Student: What chemical problem does a binder face at this site on thioredoxin from Haloprofundus?

Tutor: The surface combines a helix rich in acidic side chains with a neighbouring strand that mixes charged and nonpolar ones. A binder has to cover it while paying for the water it strips from those charges.

Student: Here is the target: MTVRLKDFYADWCGPCKTQDPILEELEADYGDVDFEKVNVDEEQDIANQYQVRSLPTLVVENDDGVVDRFVGVTQREDIEAALQEAGA

And here is the starting nanobody: QVQLVESGGGLVRTGGSLRLSCAASGSSVSRSAKKWYRQAPGLQREWIATIISNGKTIYASSVEGRFTGSRENEETVYLYLNNLEPEDTAVYYCEVFDRESFRNYWGQGTQVTVSS

Computed backbone of the complex, before any changes:
């Protein structure tokens, strides 16, 4: 089971800067999870597919689809629970 | 359509216990993970537990050992709050992500008040 976290962000997004260190710590601890940053200004089609309307937005998914979605700065432990639900 | 209803809140003394319930209607979310959050006045909403689809409960460190989650059936999960302290005073919310509508649904919340 492949687990992926998509981090939808933009360079102008202040709260995204608050989210970044939380995700960096998780990436260091979860080597089997694909952490993907998606710049919404560069990847508008992907942002639209995931219905991203505000930033940051995090999406946790696995081979069966999207498992969870978070809007706004999200606690590390909340994200970890979603990674575990997805199979990490 | 997805609806969530929390219940079981109330006024208790320090050291007391409560059982919260969350009833989620909608076949698209009946077996989905359900999450518990709380929000005290003036503070940001805090994640406290996730009851995942395989039946395990994952807890925030702030409540681990005192709170216990369980699944009653496909629609209903419980959160048992034990050894309550005044700092646990908050509105407690249940939340679910529905992959069919691609939306997060929240209940209206249930108030827990812990007096000293």
């Amino acid at each position: 089971m492949t687990v992926r976290l998509k981090d939808f962000y933009a360079d102008w997004c202040g709260p995204c800067k608050t989210q970044d260190p939380i995700l960096e710590e998780l990436e260091a601890d979860y080597g089997d999870v694909d952490f993907e940053k998606v710049n919404v200004d560069e990847e508008q089609d992907i942002a639209n597919q995931y219905q991203v309307r505000s930033l940051p937005t995090l999406v946790v998914e696995n081979d069966d689809g999207v498992v969870d979605r978070f809007v706004g700065v999200t606690q590390r432990e909340d994200i970890e629970a979603a990674l575990q639900e997805a199979g990490a | 359509q997805v609806q969530l209803v929390e219940s079981g809140g109330g006024l208790v003394r320090t050291g007391g216990s409560l059982r919260l319930s969350c009833a989620a209607s909608g076949s698209s979310v009946s077996r989905s993970a359900k999450k518990w959050y709380r929000q005290a006045p003036g503070l940001q909403r805090e994640w406290i537990a996730t009851i995942i689809s395989n039946g395990k409960t994952i807890y925030a460190s702030s409540v681990e050992g005192r709170f216990t989650g369980s699944r009653e059936n496909e629609e209903t999960v419980y959160l048992y709050l034990n050894n309550l302290e005044p700092e646990d005073t908050a509105v407690y919310y249940c939340e679910v992500f529905d992959r069919e509508s691609f939306r997060n649904y929240w209940g209206q919340g249930t108030q827990v008040t812990v007096s000293s």

Tutor: We number sequentially along each chain, without an antibody scheme. All structures and outcomes here come from computation, not experiment. Each variant is compared with the template, meaning the best design so far.

Student: Is the I58F variant predicted to bind less well than the starting design?

Tutor: No, it is predicted to bind better, and it becomes the template. In CDR2, isoleucine rests against A81 and Q84 of the target helix. Phenylalanine keeps those contacts and reaches target E80, so its broader nonpolar face probably covers the helix more fully. In the binder framework, W47 replaces Y37 as a hydrogen-bond partner of target D78 and loses its backbone bond to target Q75.

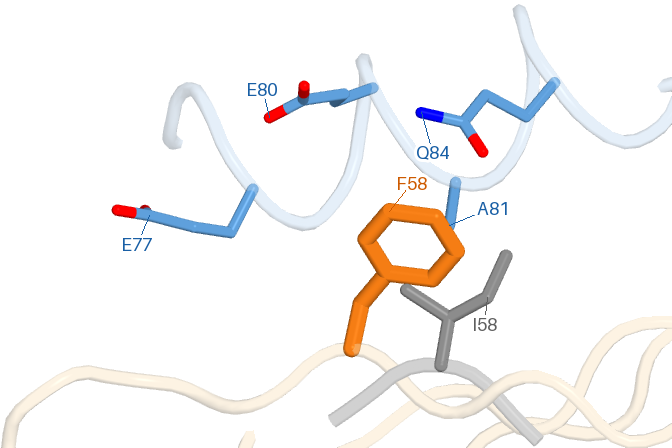
I58F beside target E77, E80, A81 and Q84, with the old side chain gray, the new one orange and target residues blue. Throughout, dashed lines are the polar contacts of just the one model drawn; the discussion ignores those that don't recur across predictions.

Student: Is it correct to say that A33P outperforms the template in the predictions?

Tutor: Incorrect; predicted performance is on par, so the template stays. Alanine and proline at this CDR1 position both lie against target E85, and the ring finds no new partner.

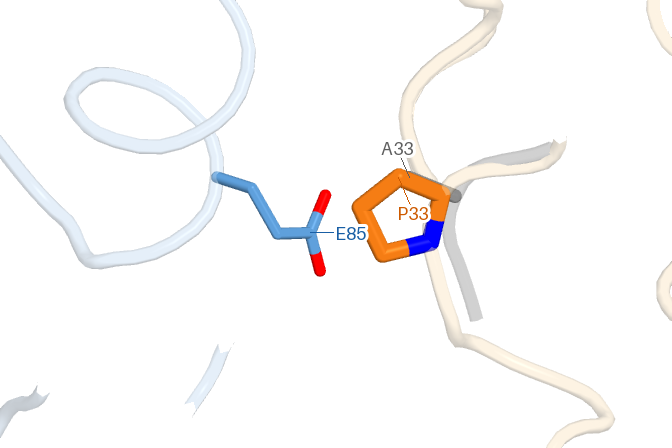
A33P beside target E85.

Student: My colleague expects K35R to bind more poorly. Do the predictions agree?

Tutor: No, it is predicted to bind more strongly, and we carry it forward. Lysine in CDR1 already forms salt bridges with target D68 and D78 and touches target F70. Arginine preserves all this and also packs against D78, while binder T50 gains a hydrogen bond to that aspartate. The broad, flat guanidinium group plausibly fits between the carboxylates better than lysine's compact tip.

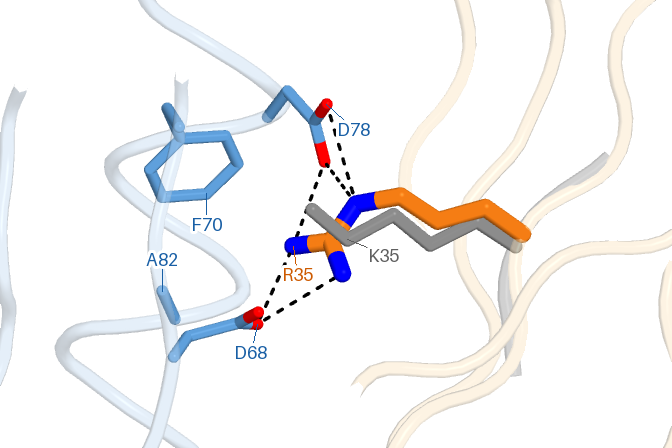
K35R with target D68, F70, D78 and A82.

Student: What happens to predicted affinity when R35Y is introduced?

Tutor: It falls sharply, so arginine stays. The variant has no reliable binding pose. Tyrosine cannot reproduce the salt bridges to target D68 and D78, and since lysine and arginine both serve here, positive charge looks like the requirement.

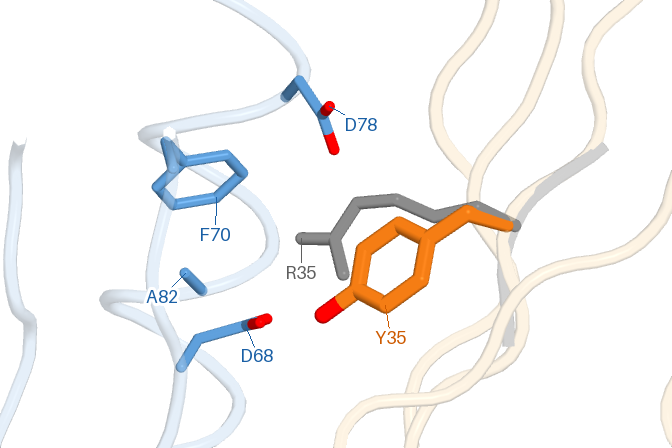
R35Y overlaid on the template's pose, with target D68, F70, D78 and A82.

Student: True or false: K56P strengthens predicted binding.

Tutor: False; predicted binding gets weaker, and we keep lysine. This CDR2 residue hydrogen-bonds to target Q84, which proline only grazes. Binder I52 also loses contact with Q84. A loosened hold on that end of the helix seems to outweigh a hydrogen bond gained between binder N104 and the backbone of target R69.

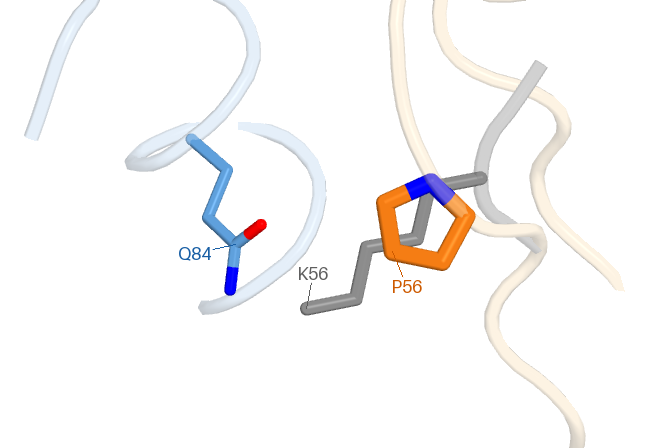
K56P beside target Q84.

Student: If F97R were made, would you expect a stronger or weaker binder?

Tutor: Much weaker in the predictions, so the template is unchanged. Phenylalanine in CDR3 lies across the target strand at V66, V67, D68 and R69, whereas the arginine variant cannot be placed with confidence. Despite the nearby aspartate, this spot probably calls for a nonpolar face, and target R69 may repel another positive charge.

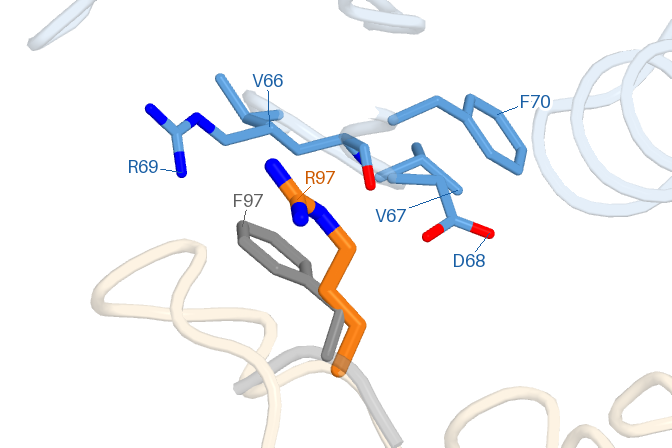
F97R overlaid on the template's pose, with target V66, V67, D68, R69 and F70.

Student: Does T50P bind less well than the template in the model?

Tutor: Yes, far less well by prediction, and it is set aside. Threonine in CDR2 hydrogen-bonds to target D78 and sits against target A81. With proline, no convincing pose emerges. Proline lacks both the hydroxyl and a backbone NH, so it may remove that bond and distort the binder's strand as well.

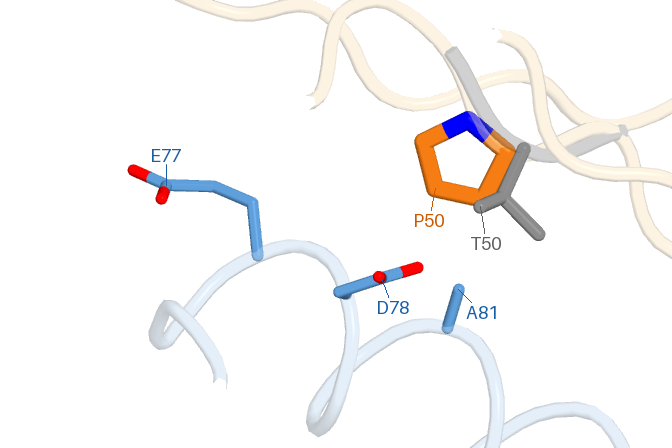
T50P with target E77, D78 and A81.

Student: Would it be correct to say that F102S is predicted to outperform the template?

Tutor: Incorrect; it is predicted to be about equal, and phenylalanine stays. The CDR3 ring touches target Y50, Q51, V66 and R69, while serine makes no lasting contact. The contacts don't explain why losing so much costs so little, but they warn us that a residue can touch the target without being essential.

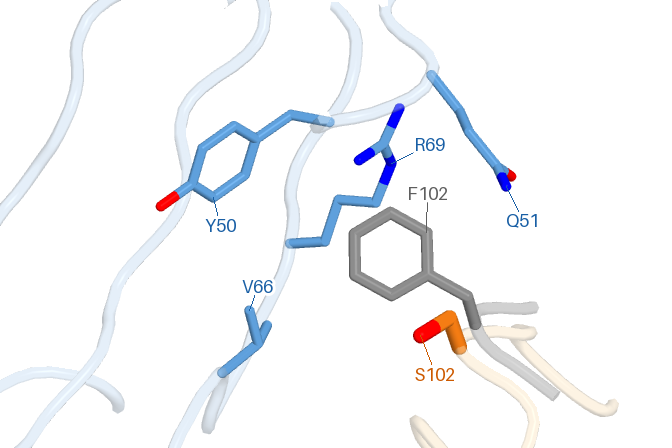
F102S with target Y50, Q51, V66 and R69.

Student: Is my colleague right to expect poorer binding from A33P/N104D?

Tutor: No, predicted binding is stronger, and both substitutions enter the template. In CDR3, asparagine only brushes target R69, while aspartate forms a salt bridge with it. Proline settles against target E85, which alanine scarcely reaches in this template. Binder R99 gains a hydrogen bond to the backbone of target V67, while binder F97 loses contact with V67 and binder F102 with target R69. The salt bridge is an attractive explanation, since A33P alone was neutral earlier. But that was on another template, and N104D is not tested alone, so the credit belongs to the pair.

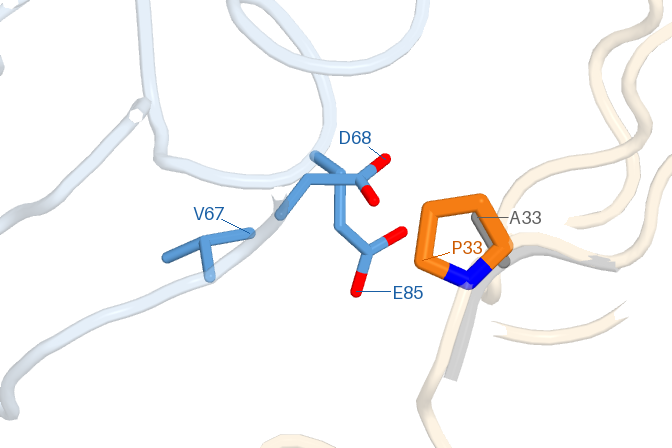
The A33P substitution of this variant, with target V67, D68 and E85.

Student: How does predicted affinity respond to R31P?

Tutor: It drops steeply, so we retain arginine. This CDR1 residue hardly touches target E85, and proline has no stable contact. Yet the pose shifts: binder W47 loses its hydrogen bond to target D78, and binder R99 lets go of target V67. The direct contact seems too slight to account for this, so proline may be reshaping the loop.

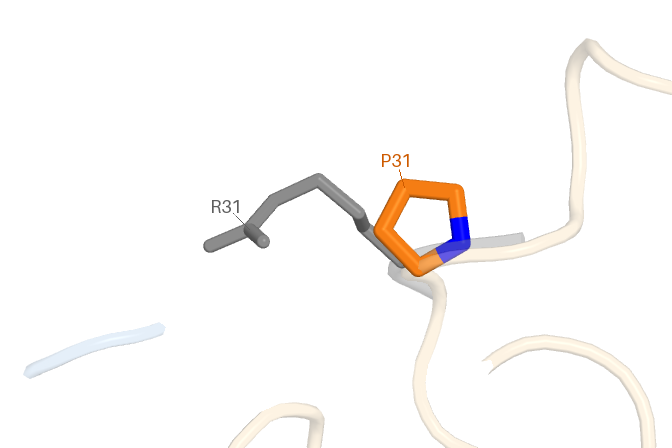
R31P, with the template overlaid on the variant's pose and no target residue near enough to draw.

Student: True or false: F58Y improves binding in the model.

Tutor: False; modelled binding gets much weaker, and phenylalanine remains. The pose changes, with tyrosine hydrogen-bonding to target Q75 instead of lying on target E80, A81 and Q84. Binder K56 loses its bond to Q84 too. The added hydroxyl may be hard to accommodate where the plain ring fits, and a new hydrogen bond need not mean a better interface.

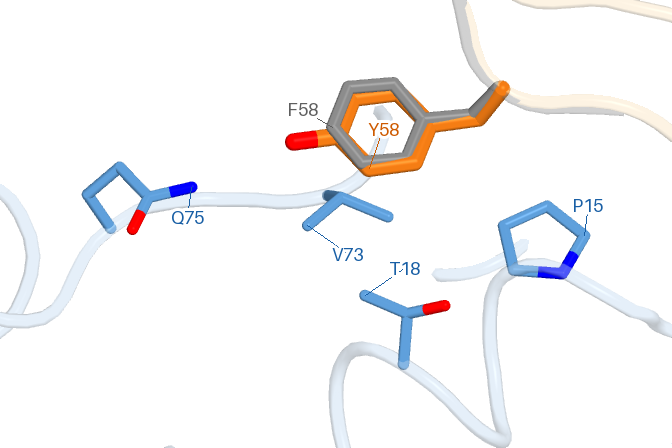
F58Y, with the template overlaid on the variant's pose, showing target P15, T18, V73 and Q75.

Student: Would you expect I52T to make a stronger or weaker binder?

Tutor: Far weaker, as computed, so isoleucine stays. In CDR2 it nestles against target A81, Q84 and E85, and the threonine variant has no dependable pose. Threonine is also branched, but it is smaller and polar, which suggests that nonpolar bulk matters here. Even glutamine and glutamate offer hydrocarbon stems to pack against.

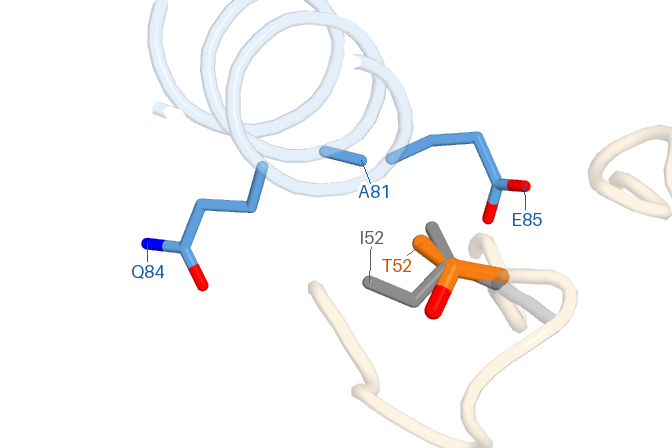
I52T overlaid on the template's pose, with target A81, Q84 and E85.

Student: Is S53T predicted to bind less well than the template?

Tutor: No, just as well in the predictions, and the template stands. Serine in CDR2 hydrogen-bonds to target E85 through both backbone and side chain. Threonine does the same, and its extra methyl group appears to add nothing.

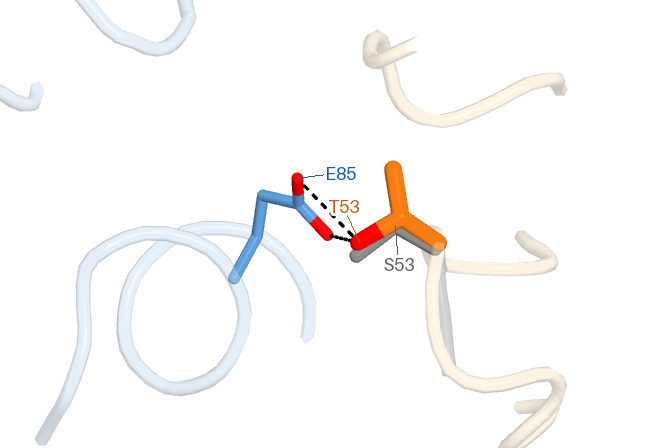
S53T beside target E85.

Student: Is it correct that P33R comes out ahead of the template in the predictions?

Tutor: Incorrect; it is predicted to underperform badly, so proline stays. Proline rests on target E85, but arginine finds no steady partner, and binder R99 loses its hydrogen bond to the backbone of target V67. With alanine and proline both tolerated, this position probably has room only for something compact, however acidic the surroundings.

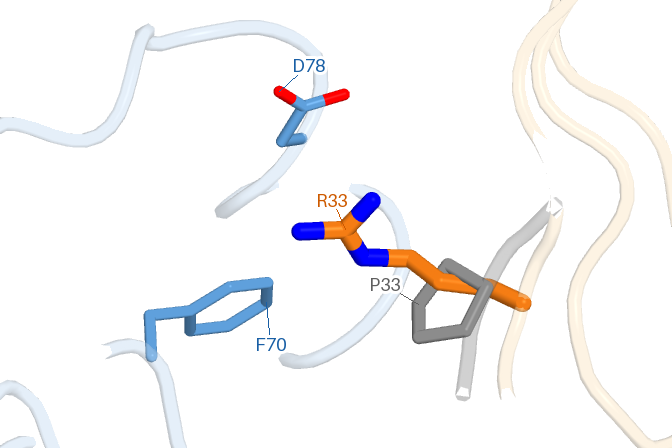
P33R, with the template overlaid on the variant's pose, showing target F70 and D78.

Student: My colleague thinks F58M/R99N should bind more poorly. What is your reading of the predictions?

Tutor: Your colleague is right: predicted binding is far poorer, with no trustworthy pose, and neither substitution is kept. In the template, F58 covers target E80, A81 and Q84, while R99 in CDR3 packs against target V67 and hydrogen-bonds to its backbone. Methionine lacks the flat ring, and asparagine has less reach and no charge. Either or both could be responsible.

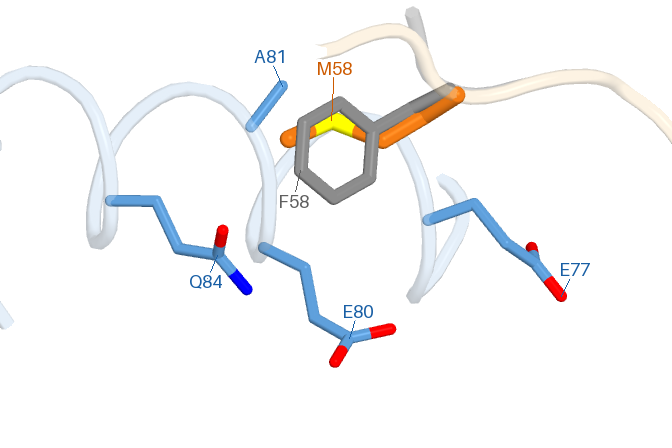
The F58M substitution of this variant, overlaid on the template's pose, with target E77, E80, A81 and Q84.

Student: What does S53R do to predicted affinity?

Tutor: It holds steady, so we keep serine. Arginine gives up the side-chain hydrogen bond to target E85 but preserves the backbone one. Since serine, threonine and arginine fare alike, the backbone bond may be what counts here.

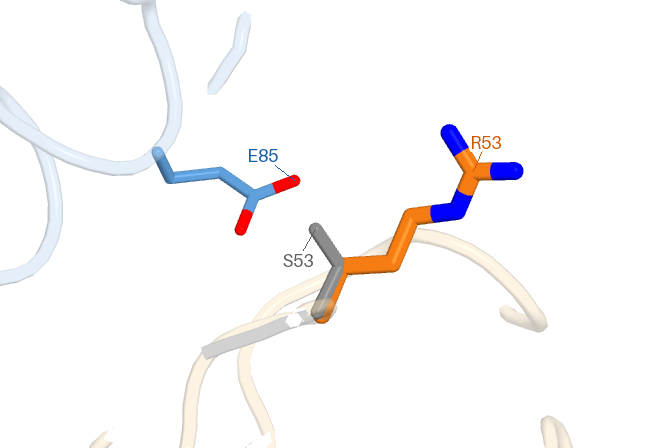
S53R beside target E85.

Student: Which design is best overall?

Tutor: The one carrying A33P/K35R/I58F/N104D. It is predicted to bind far better than the starting design, and its interface is modelled with confidence.

Its sequence is: QVQLVESGGGLVRTGGSLRLSCAASGSSVSRSPKRWYRQAPGLQREWIATIISNGKTFYASSVEGRFTGSRENEETVYLYLNNLEPEDTAVYYCEVFDRESFRDYWGQGTQVTVSS

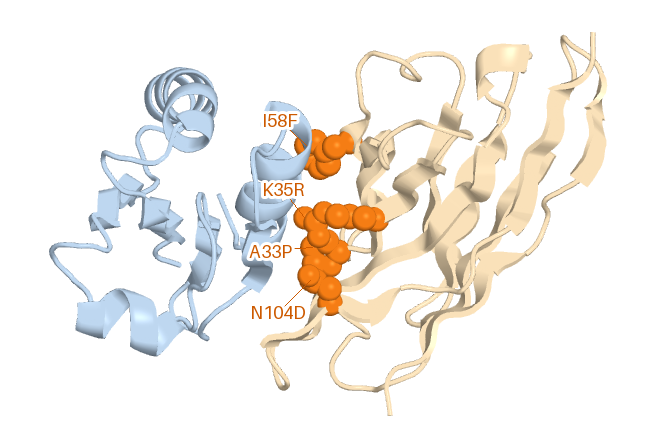
The whole final complex, with the target pale blue, the binder pale orange and side chains that differ from the start as orange spheres.

Student: So what does this target want from a binder?

Tutor: The predictions favor a positive charge at binder position 35, preferably arginine, between target D68 and D78, with binder T50 and W47 also hydrogen-bonding to D78. They favor nonpolar cover from binder I52 and F58 on the target helix around A81, and from binder F97 on the target strand. At the edges, binder K56 bonds to target Q84 and the backbone of binder residue 53 to target E85. Binder D104 opposite target R69 and binder R99 beside target V67 look useful, though each is tested only alongside another substitution.

Binder position 33 is best kept compact, while 53 and 102 tolerate the changes tried. The predictions argue against proline at binder positions 31, 50 and 56, tyrosine at 35 or 58, threonine at 52, and arginine at 33 or 97. Even on this acidic surface, positive charge appears to help only where it fits and meets a partner.